# Editing a minibinder against a Nocardia protein

The target is a pyridoxamine 5'-phosphate oxidase N-terminal domain-containing protein from Nocardia.

Target sequence: MRRLEVAEIGELLGLDVVAHLSTIDSQGYPHVTPIWFLWEDGRIYLTSYPGRPHLGRIMRNPKVGLVIDVEAELRADGERPNKQVRLVGDATVSVDPDETWTRRIQAKYIDNTVAPGAVDRAMARGRVVVAIAPRKITAVASV

Starting binder sequence: SNLEDLFAKALAYVFGITEEEAKEMLERDGYDFLGISPENMKLFMRIILEAHGGEVPEDIKEGLQ

Co-folded model of the target and the binder:
């Protein structure tokens, strides 16, 4: 197992893979929510419709976890190589000015050459922004 | 609580649905209000109303005082 270099972390967080957000409920149980995200200026950004339960959890307890991973095909040595970024941090909720964060996140995952106009049609009306300030990042390659 | 009812009212306004439908949506999705401070509930409501835009209904404005 090796640690990823800073450039490799940025490349991994730039992929259109689903992140898994962990939030803590009022009884102390973790919940895991698949979600689209953007990495910028040392923070994770995501947007959500206001009724999503993870928002209430964050408003109660801003401590969150997040992971992304990429797994390769099985090798002859029996290993499935994996690269992952795991983080813990503090989340805040705010308005999305002019839906800017929502547009940027949607553009990361939606290919306009395949689905012209889909970003505008899928625009979250009234989505809020969650910004995660990492406290600790662990980024590794399994092999 | 009065803040839980106000939150359902704010969601109903934002999504263009009835307050009853908003309450059903929140209950079905397992939304848990326990332990959210009154200040954070009001802050969250102000955030979602600002994100939606338009004129906030007067009864919602009064509830956020």
């Amino acid at each position: 197992m090796r640690r990823l270099e800073v450039a490799e972390i940025g490349e991994l967080l730039g992929l259109d893979v689903v992140a898994h957000l962990s939030t803590i409920d009022s009884q102390g149980y973790p919940h895991v929510t698949p979600i689209w995200f953007l990495w910028e200026d040392g923070r994770i950004y995501l947007t959500s419709y206001p009724g999503r339960p993870h928002l209430g959890r964050i408003m109660r307890n801003p401590k969150v976890g997040l992971v992304i991973d990429v797994e390769a095909e099985l090798r002859a040595d029996g290993e499935r190589p994996n690269k992952q970024v795991r983080l813990v941090g503090d989340a805040t909720v705010s308005v999305d000015p002019d839906e800017t964060w929502t547009r940027r996140i949607q553009a990361k995952y939606i290919d306009n050459t395949v689905a012209p106009g889909a970003v505008d049609r899928a625009m979250a009306r009234g989505r809020v922004v969650v910004a995660i300030a990492p406290r600790k990042i662990t980024a590794v390659a399994s092999v | 609580s009065n803040l839980e009812d106000l939150f359902a009212k704010a969601l109903a306004y934002v999504f263009g649905i009835t307050e009853e439908e908003a309450k059903e949506m929140l209950e079905r999705d397992g939304y848990d209000f326990l332990g959210i401070s009154p200040e954070n509930m009001k802050l969250f409501m102000r955030i979602i109303l600002e994100a939606h835009g338009g004129e906030v209904p007067e009864d919602i404005k009064e509830g956020l005082q």

None of these binders has been made or tested; all structures and binding effects are predictions.

## Phenylalanine 15 to valine

What happens when the first candidate changes binder phenylalanine 15 to valine? Predicted affinity stays about level, so the starting design remains the running best. Phe15, in the first helix, rests against target Tyr49, while the shorter valine makes no lasting contact. That aromatic pairing seems to contribute little.

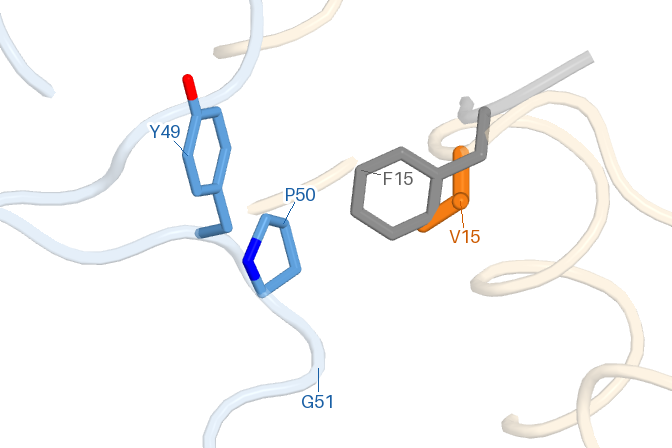
Phenylalanine 15 to valine near target Tyr49, Pro50 and Gly51, with the old side chain gray, the new one orange and target residues blue. The close-ups each come from a single predicted structure, whose polar contacts are dashed; a bond that most other predictions lack is treated as absent in the text.

## Glutamate 50 to aspartate

Does changing glutamate 50 to aspartate matter? Yes, predicted affinity decreases sharply. Glu50, in the binder's third helix, lies against target Val95, but with aspartate the binder cannot be placed reliably. Since the charge is unchanged, the shorter reach or aspartate's poorer fit in helices may be responsible.

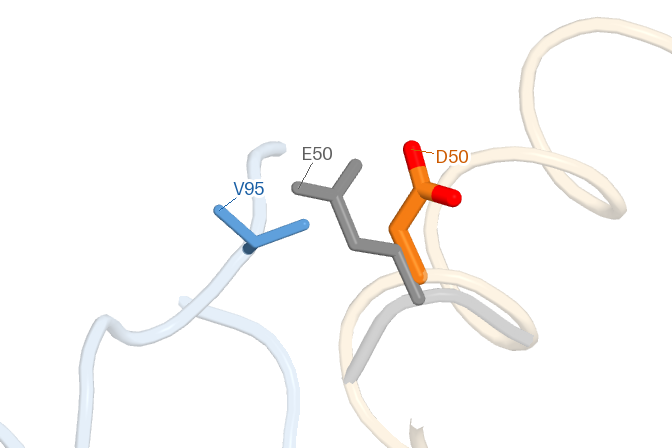
Glutamate 50 to aspartate, beside target Val95.

## Alanine 51 to isoleucine

How about the next position, alanine 51 to isoleucine? Predicted affinity decreases. Alanine touches target Gly126, and isoleucine keeps that contact while adding Val95. Binder Tyr31 and Ile36 also reach target Met59, and binder Phe44 reaches target Val128. These gains leave the decline unexplained.

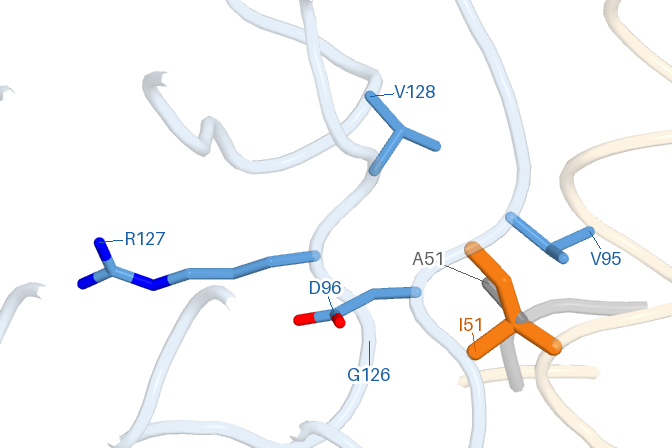
Alanine 51 to isoleucine, with target Val95, Asp96 and Gly126.

## Glutamate 50 to phenylalanine

What does changing glutamate 50 to phenylalanine do? It brings a large decrease in predicted affinity. Glutamate leans on target Val95, and although a hydrophobic ring might seem a natural partner for valine, this candidate has no dependable bound arrangement. The position may prefer a long, flexible, polar side chain.

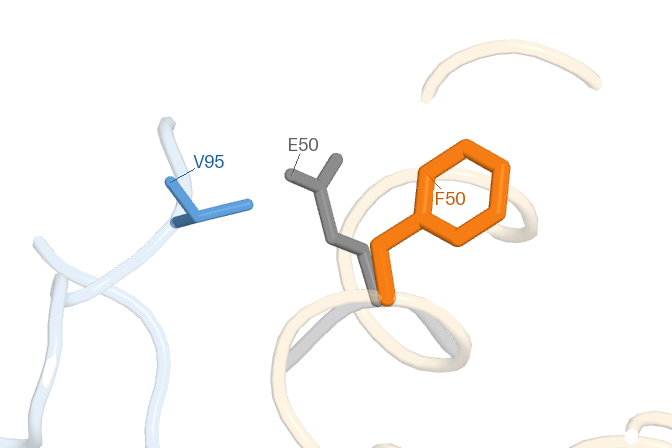
Glutamate 50 to phenylalanine, next to target Val95.

## Isoleucine 36 to threonine

How does the binder respond to changing isoleucine 36 to threonine? Its predicted affinity decreases. Ile36, in the loop before the third helix, sits against target Gly56 and Arg60. With threonine, the binder's placement becomes uncertain. Both side chains branch near the backbone, so threonine's smaller nonpolar surface is a plausible cause.

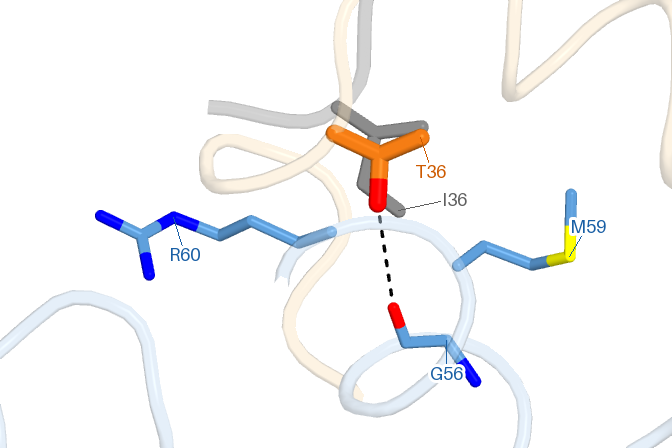
Isoleucine 36 to threonine, near target Gly56, Met59 and Arg60.

## Tyrosine 31 to tryptophan and alanine 51 to serine

What if a candidate pairs tyrosine 31 to tryptophan with alanine 51 to serine? Predicted affinity decreases, and the starting design is still the running best. Binder Tyr31, in the loop, covers target Gly51, Arg52, Pro53 and Gly56 and hydrogen-bonds to the Gly56 backbone, while binder Ala51 meets target Gly126. The edited complex is too uncertain to interpret, and neither edit can be blamed alone.

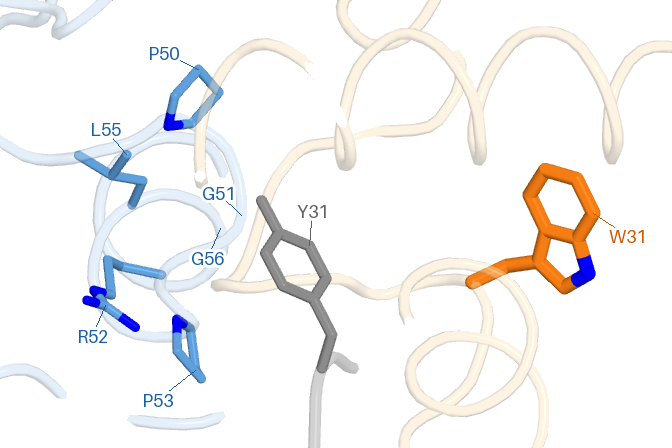
Tyrosine 31 to tryptophan, overlaid on the earlier design's pose, with target Gly51, Arg52, Pro53 and Gly56.

## Alanine 10 to valine and alanine 51 to serine

What if alanine 10 to valine accompanies alanine 51 to serine? Predicted affinity increases, and both edits enter the running best. Binder Ser51 trades alanine's contact with target Gly126 for a hydrogen bond to the backbone of target Asp96, a natural role for a small hydroxyl side chain. Position 10, in the binder's first helix, has no consistent target contact before or after, so any effect there is probably indirect. This comparison cannot divide the credit.

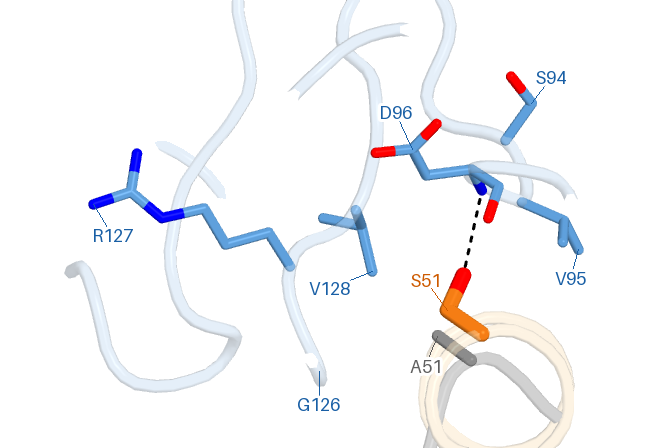
Alanine 51 to serine, with target Val95, Asp96, Gly126 and Arg127.

## Isoleucine 47 to tryptophan

What follows from changing isoleucine 47 to tryptophan? Predicted affinity decreases steeply. From the binder's third helix, Ile47 nestles among target Val93, Ser94, Val95 and Val128. No convincing complex emerges with tryptophan, whose double ring is probably too bulky for this valine-rich patch.

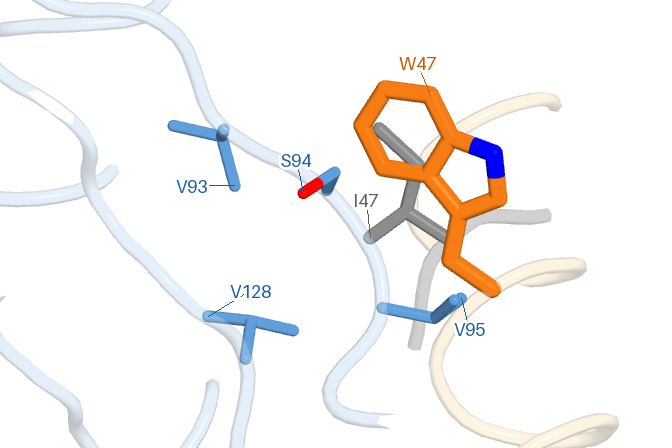
Isoleucine 47 to tryptophan, among target Val93, Ser94, Val95 and Val128.

## Serine 51 to arginine

How does serine 51 to arginine fare? The decrease in predicted affinity is large. Serine bonds to the backbone of target Asp96, whereas arginine leaves the binder without a settled position. A positive charge near aspartate sounds attractive, but a site so close to the target's backbone may only have room for a small residue, which would also fit the isoleucine result.

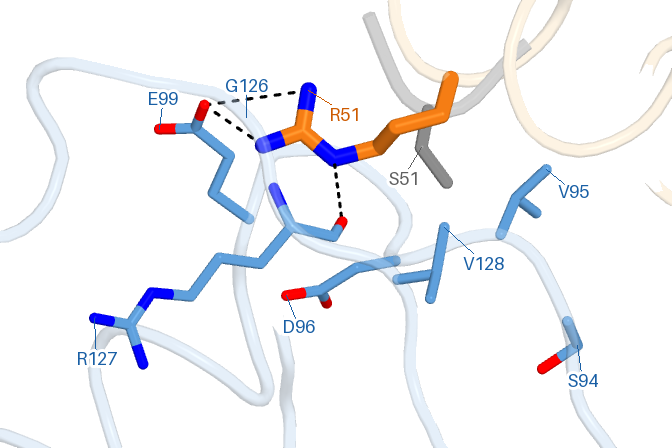
Serine 51 to arginine, near target Asp96, Glu99, Gly126 and Arg127.

## Aspartate 32 to serine

What is the effect of changing aspartate 32 to serine in the binder's loop? Predicted affinity decreases greatly. Asp32 hydrogen-bonds to target Ser26, which the replacement only grazes. Serine may be too short to hold that bond, and it removes a negative charge near target Arg60. A new bond from binder Ser51 to the target's Arg127 backbone evidently does not compensate.

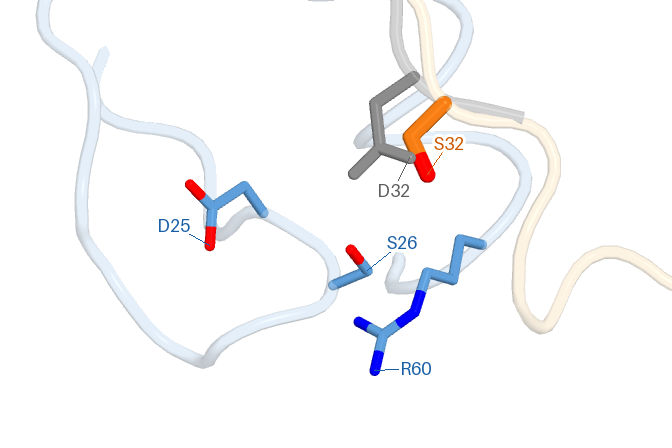
Aspartate 32 to serine, beside target Asp25, Ser26 and Arg60.

## Tyrosine 31 to tryptophan

What does tyrosine 31 to tryptophan do as the only edit to the running best? Predicted affinity increases, and the edit is carried forward. Tryptophan gives up tyrosine's hydrogen bond to the target's Gly56 backbone, but still covers target Gly51, Arg52, Pro53 and Gly56 and now reaches Leu55. Its broader ring plausibly suits this surface. Binder Ser51 also gains a bond to the target's Arg127 backbone.

This candidate differs from the earlier tryptophan and serine pairing only by binder Val10. That valine therefore matters in this combination, perhaps by steadying the binder's fold.

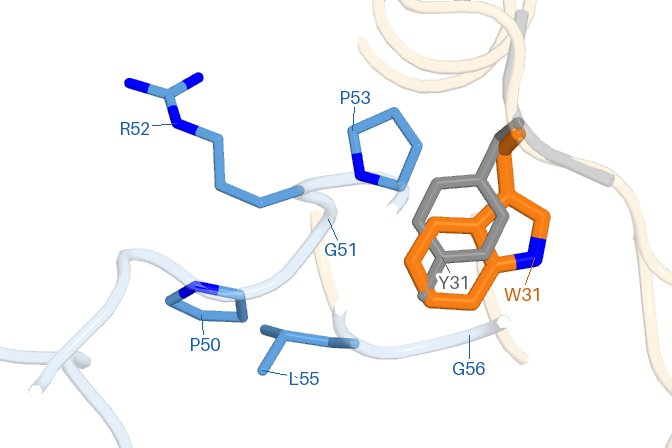
Tyrosine 31 to tryptophan, against target Gly51, Arg52, Pro53, Leu55 and Gly56.

## Tryptophan 31 to asparagine and isoleucine 48 to aspartate

Where do tryptophan 31 to asparagine and isoleucine 48 to aspartate lead together? They lead to a major decrease in predicted affinity. Binder Trp31 spreads over the target surface around Pro53, and binder Ile48, in the third helix, touches target Pro50. With smaller polar residues at both sites, no clear binding mode remains. Lost hydrophobic packing is a likely reason, though each edit's share is unknown.

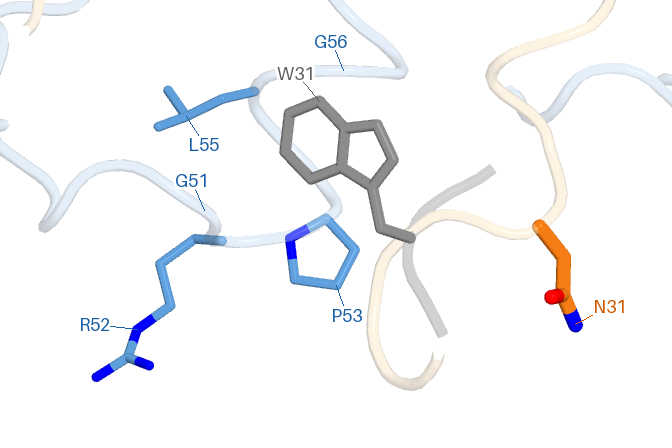
Tryptophan 31 to asparagine, superimposed on the earlier design's pose, with target Arg52, Pro53 and Leu55.

## Phenylalanine 15 to methionine

Does changing phenylalanine 15 to methionine make a difference? Predicted affinity is essentially unchanged, and the running best keeps Phe15. The ring touches target Tyr49 and Pro50, while methionine holds on to neither. As with valine, these contacts appear dispensable.

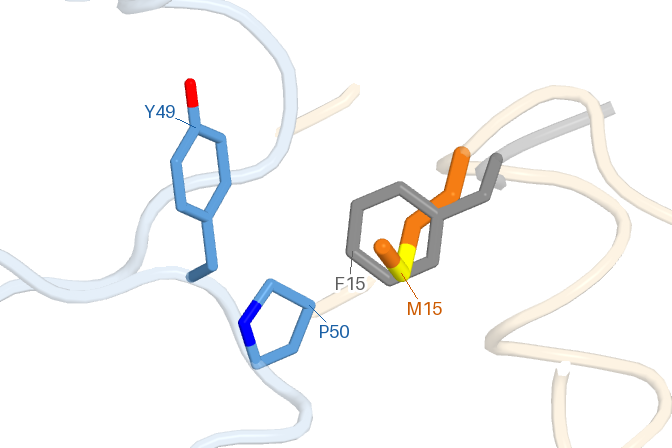
Phenylalanine 15 to methionine, near target Tyr49 and Pro50.

## Isoleucine 47 to valine

What comes of changing isoleucine 47 to valine? This edit decreases predicted affinity. Valine retains target Ser94, Val95 and Val128 but no longer reaches Val93, and binder Asn40 loses its hydrogen bond to the target's Met59 backbone. Alongside the tryptophan result, this suggests a patch closely matched to isoleucine's size.

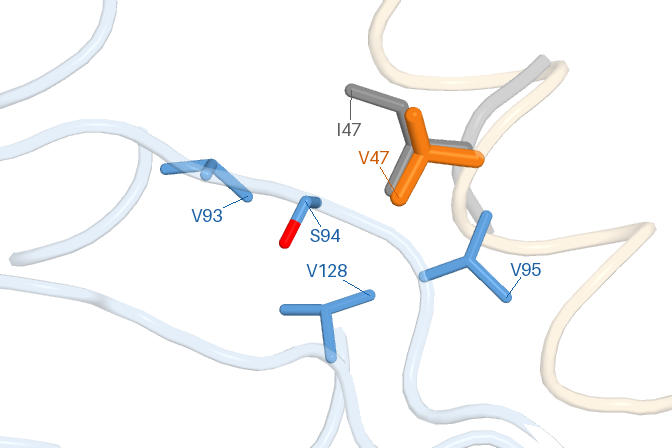
Isoleucine 47 to valine, among target Val93, Ser94, Val95 and Val128.

## Isoleucine 36 to lysine and isoleucine 48 to leucine

How does a candidate with isoleucine 36 to lysine and isoleucine 48 to leucine compare? Predicted affinity decreases sharply. Binder Ile36 contacts target Gly56 and Arg60, and binder Ile48 contacts target Pro50, but the edited binder's docking is unresolved. Lysine might be repelled by Arg60, or leucine's different branching might fit poorly. The pair does not separate these possibilities.

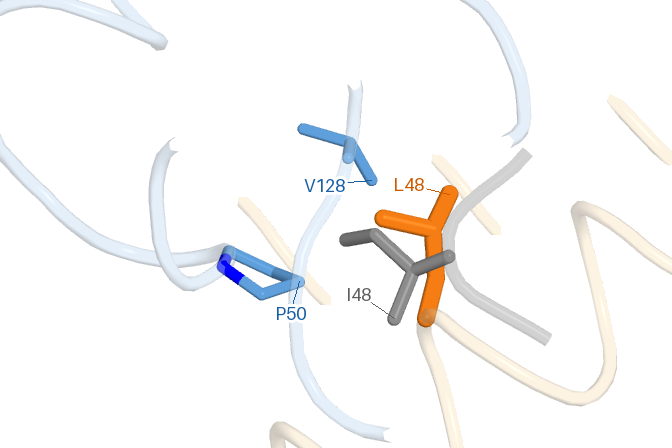
Isoleucine 48 to leucine, with target Pro50 and Val128.

## Leucine 43 to tryptophan

What about leucine 43 to tryptophan, in the binder's third helix? Predicted affinity decreases. Leucine just brushes target Met59, while tryptophan settles against target Val93. Binder Trp31 and Ile36 gain contact with target Met59, and binder His52 with target Arg125.

However, binder Ile36 loses target Arg60, binder Ile47 loses target Val93, and binder Asn40 loses its bond to the target's Met59 backbone. The large ring seems to make room for itself at its neighbors' expense.

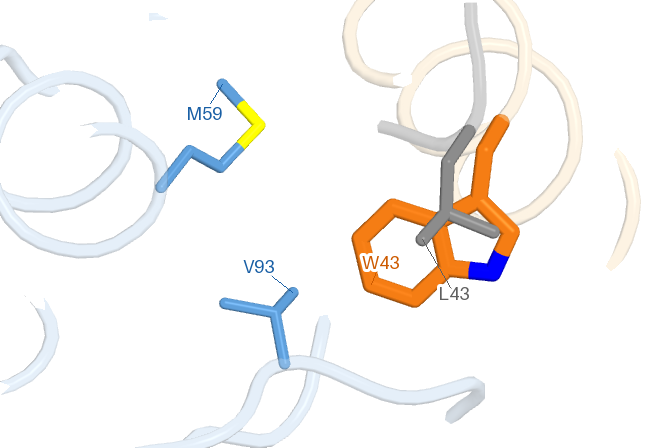
Leucine 43 to tryptophan, beside target Met59 and Val93.

## Phenylalanine 44 to leucine

And phenylalanine 44 to leucine, one step along the helix? Predicted affinity increases, making this candidate the running best. Phenylalanine touches target Leu55, Met59 and Val93. Leucine keeps only Met59, against which binder Leu43 now also packs. A smaller hydrophobic residue may let the helix seat more comfortably, though the contacts alone do not establish why.

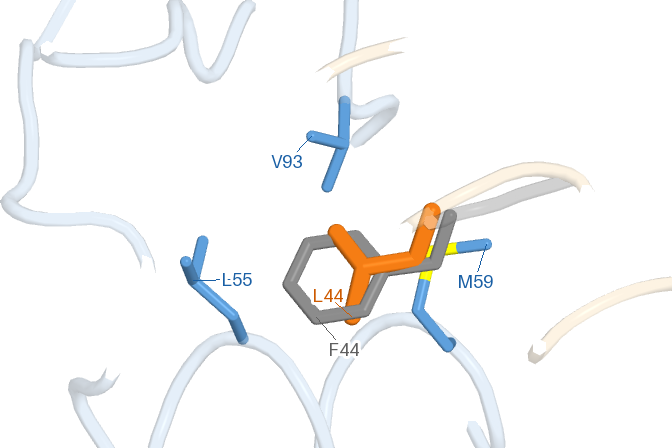
Phenylalanine 44 to leucine, with target Leu55, Met59 and Val93.

## Isoleucine 36 to glutamine and glutamate 50 to lysine

What results from combining isoleucine 36 to glutamine with glutamate 50 to lysine? Predicted affinity decreases, so neither edit is kept. Binder Gln36 replaces packing against target Gly56 and Arg60 with a hydrogen bond to the Gly56 backbone. Binder Lys50 still touches target Val95, and binder Leu44 gains target Leu55.

Meanwhile, the binder's loop loses Trp31's bond to the target's Arg52 backbone, Asp32's salt bridge with target Arg60, and Leu34's contact with target Ser26. A loosened loop could explain the decline, but either edit may contribute.

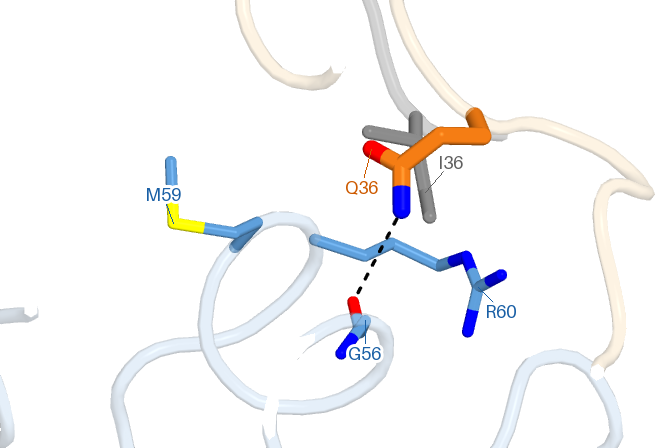
Isoleucine 36 to glutamine, near target Gly56, Met59 and Arg60.

## The final design and what this target wants

The best design overall carries alanine 10 to valine, tyrosine 31 to tryptophan, phenylalanine 44 to leucine and alanine 51 to serine. Its predicted affinity is far higher than the starting design's, and its interface is modelled with confidence.

Final binder sequence: SNLEDLFAKVLAYVFGITEEEAKEMLERDGWDFLGISPENMKLLMRIILESHGGEVPEDIKEGLQ

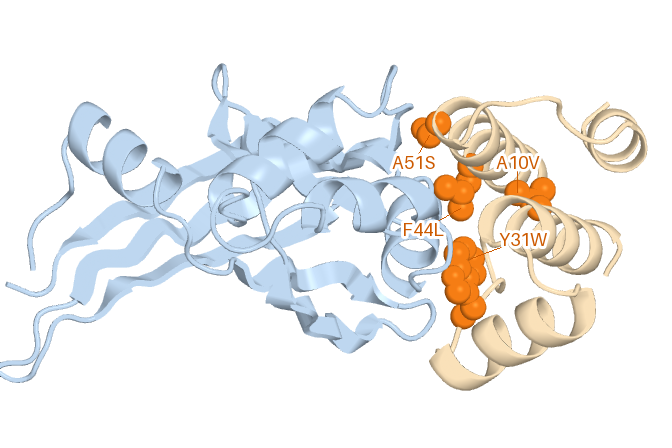
The final complex, with the target pale blue, the binder pale orange and side chains that differ from the start as orange spheres.

The predictions favor an interface carried by the binder's loop and third helix. In the loop, they favor a broad aromatic ring at 31, over target Arg52, Pro53, Leu55 and Gly56, supported indirectly by binder Val10. They also prefer aspartate at 32, facing target Ser26 and Arg60, and hydrophobic isoleucine at 36.

Along the third helix, the preferred residues are leucine at 44 against target Met59, isoleucine at 47 in the target's valine patch, glutamate at 50 beside target Val95, and a small serine at 51 bonding to the target's Asp96 backbone. Binder Ile48 stays against target Pro50, although it is never edited alone. Binder position 15 tolerates both valine and methionine.

The predictions argue against bulkier residues at binder positions 43, 47 and 51, trimming Asp32 or Ile47, and aspartate or phenylalanine at 50. Every candidate with a polar residue at 36 also loses predicted affinity. On this target, side chains of a suitable size appear to matter more than extra contacts.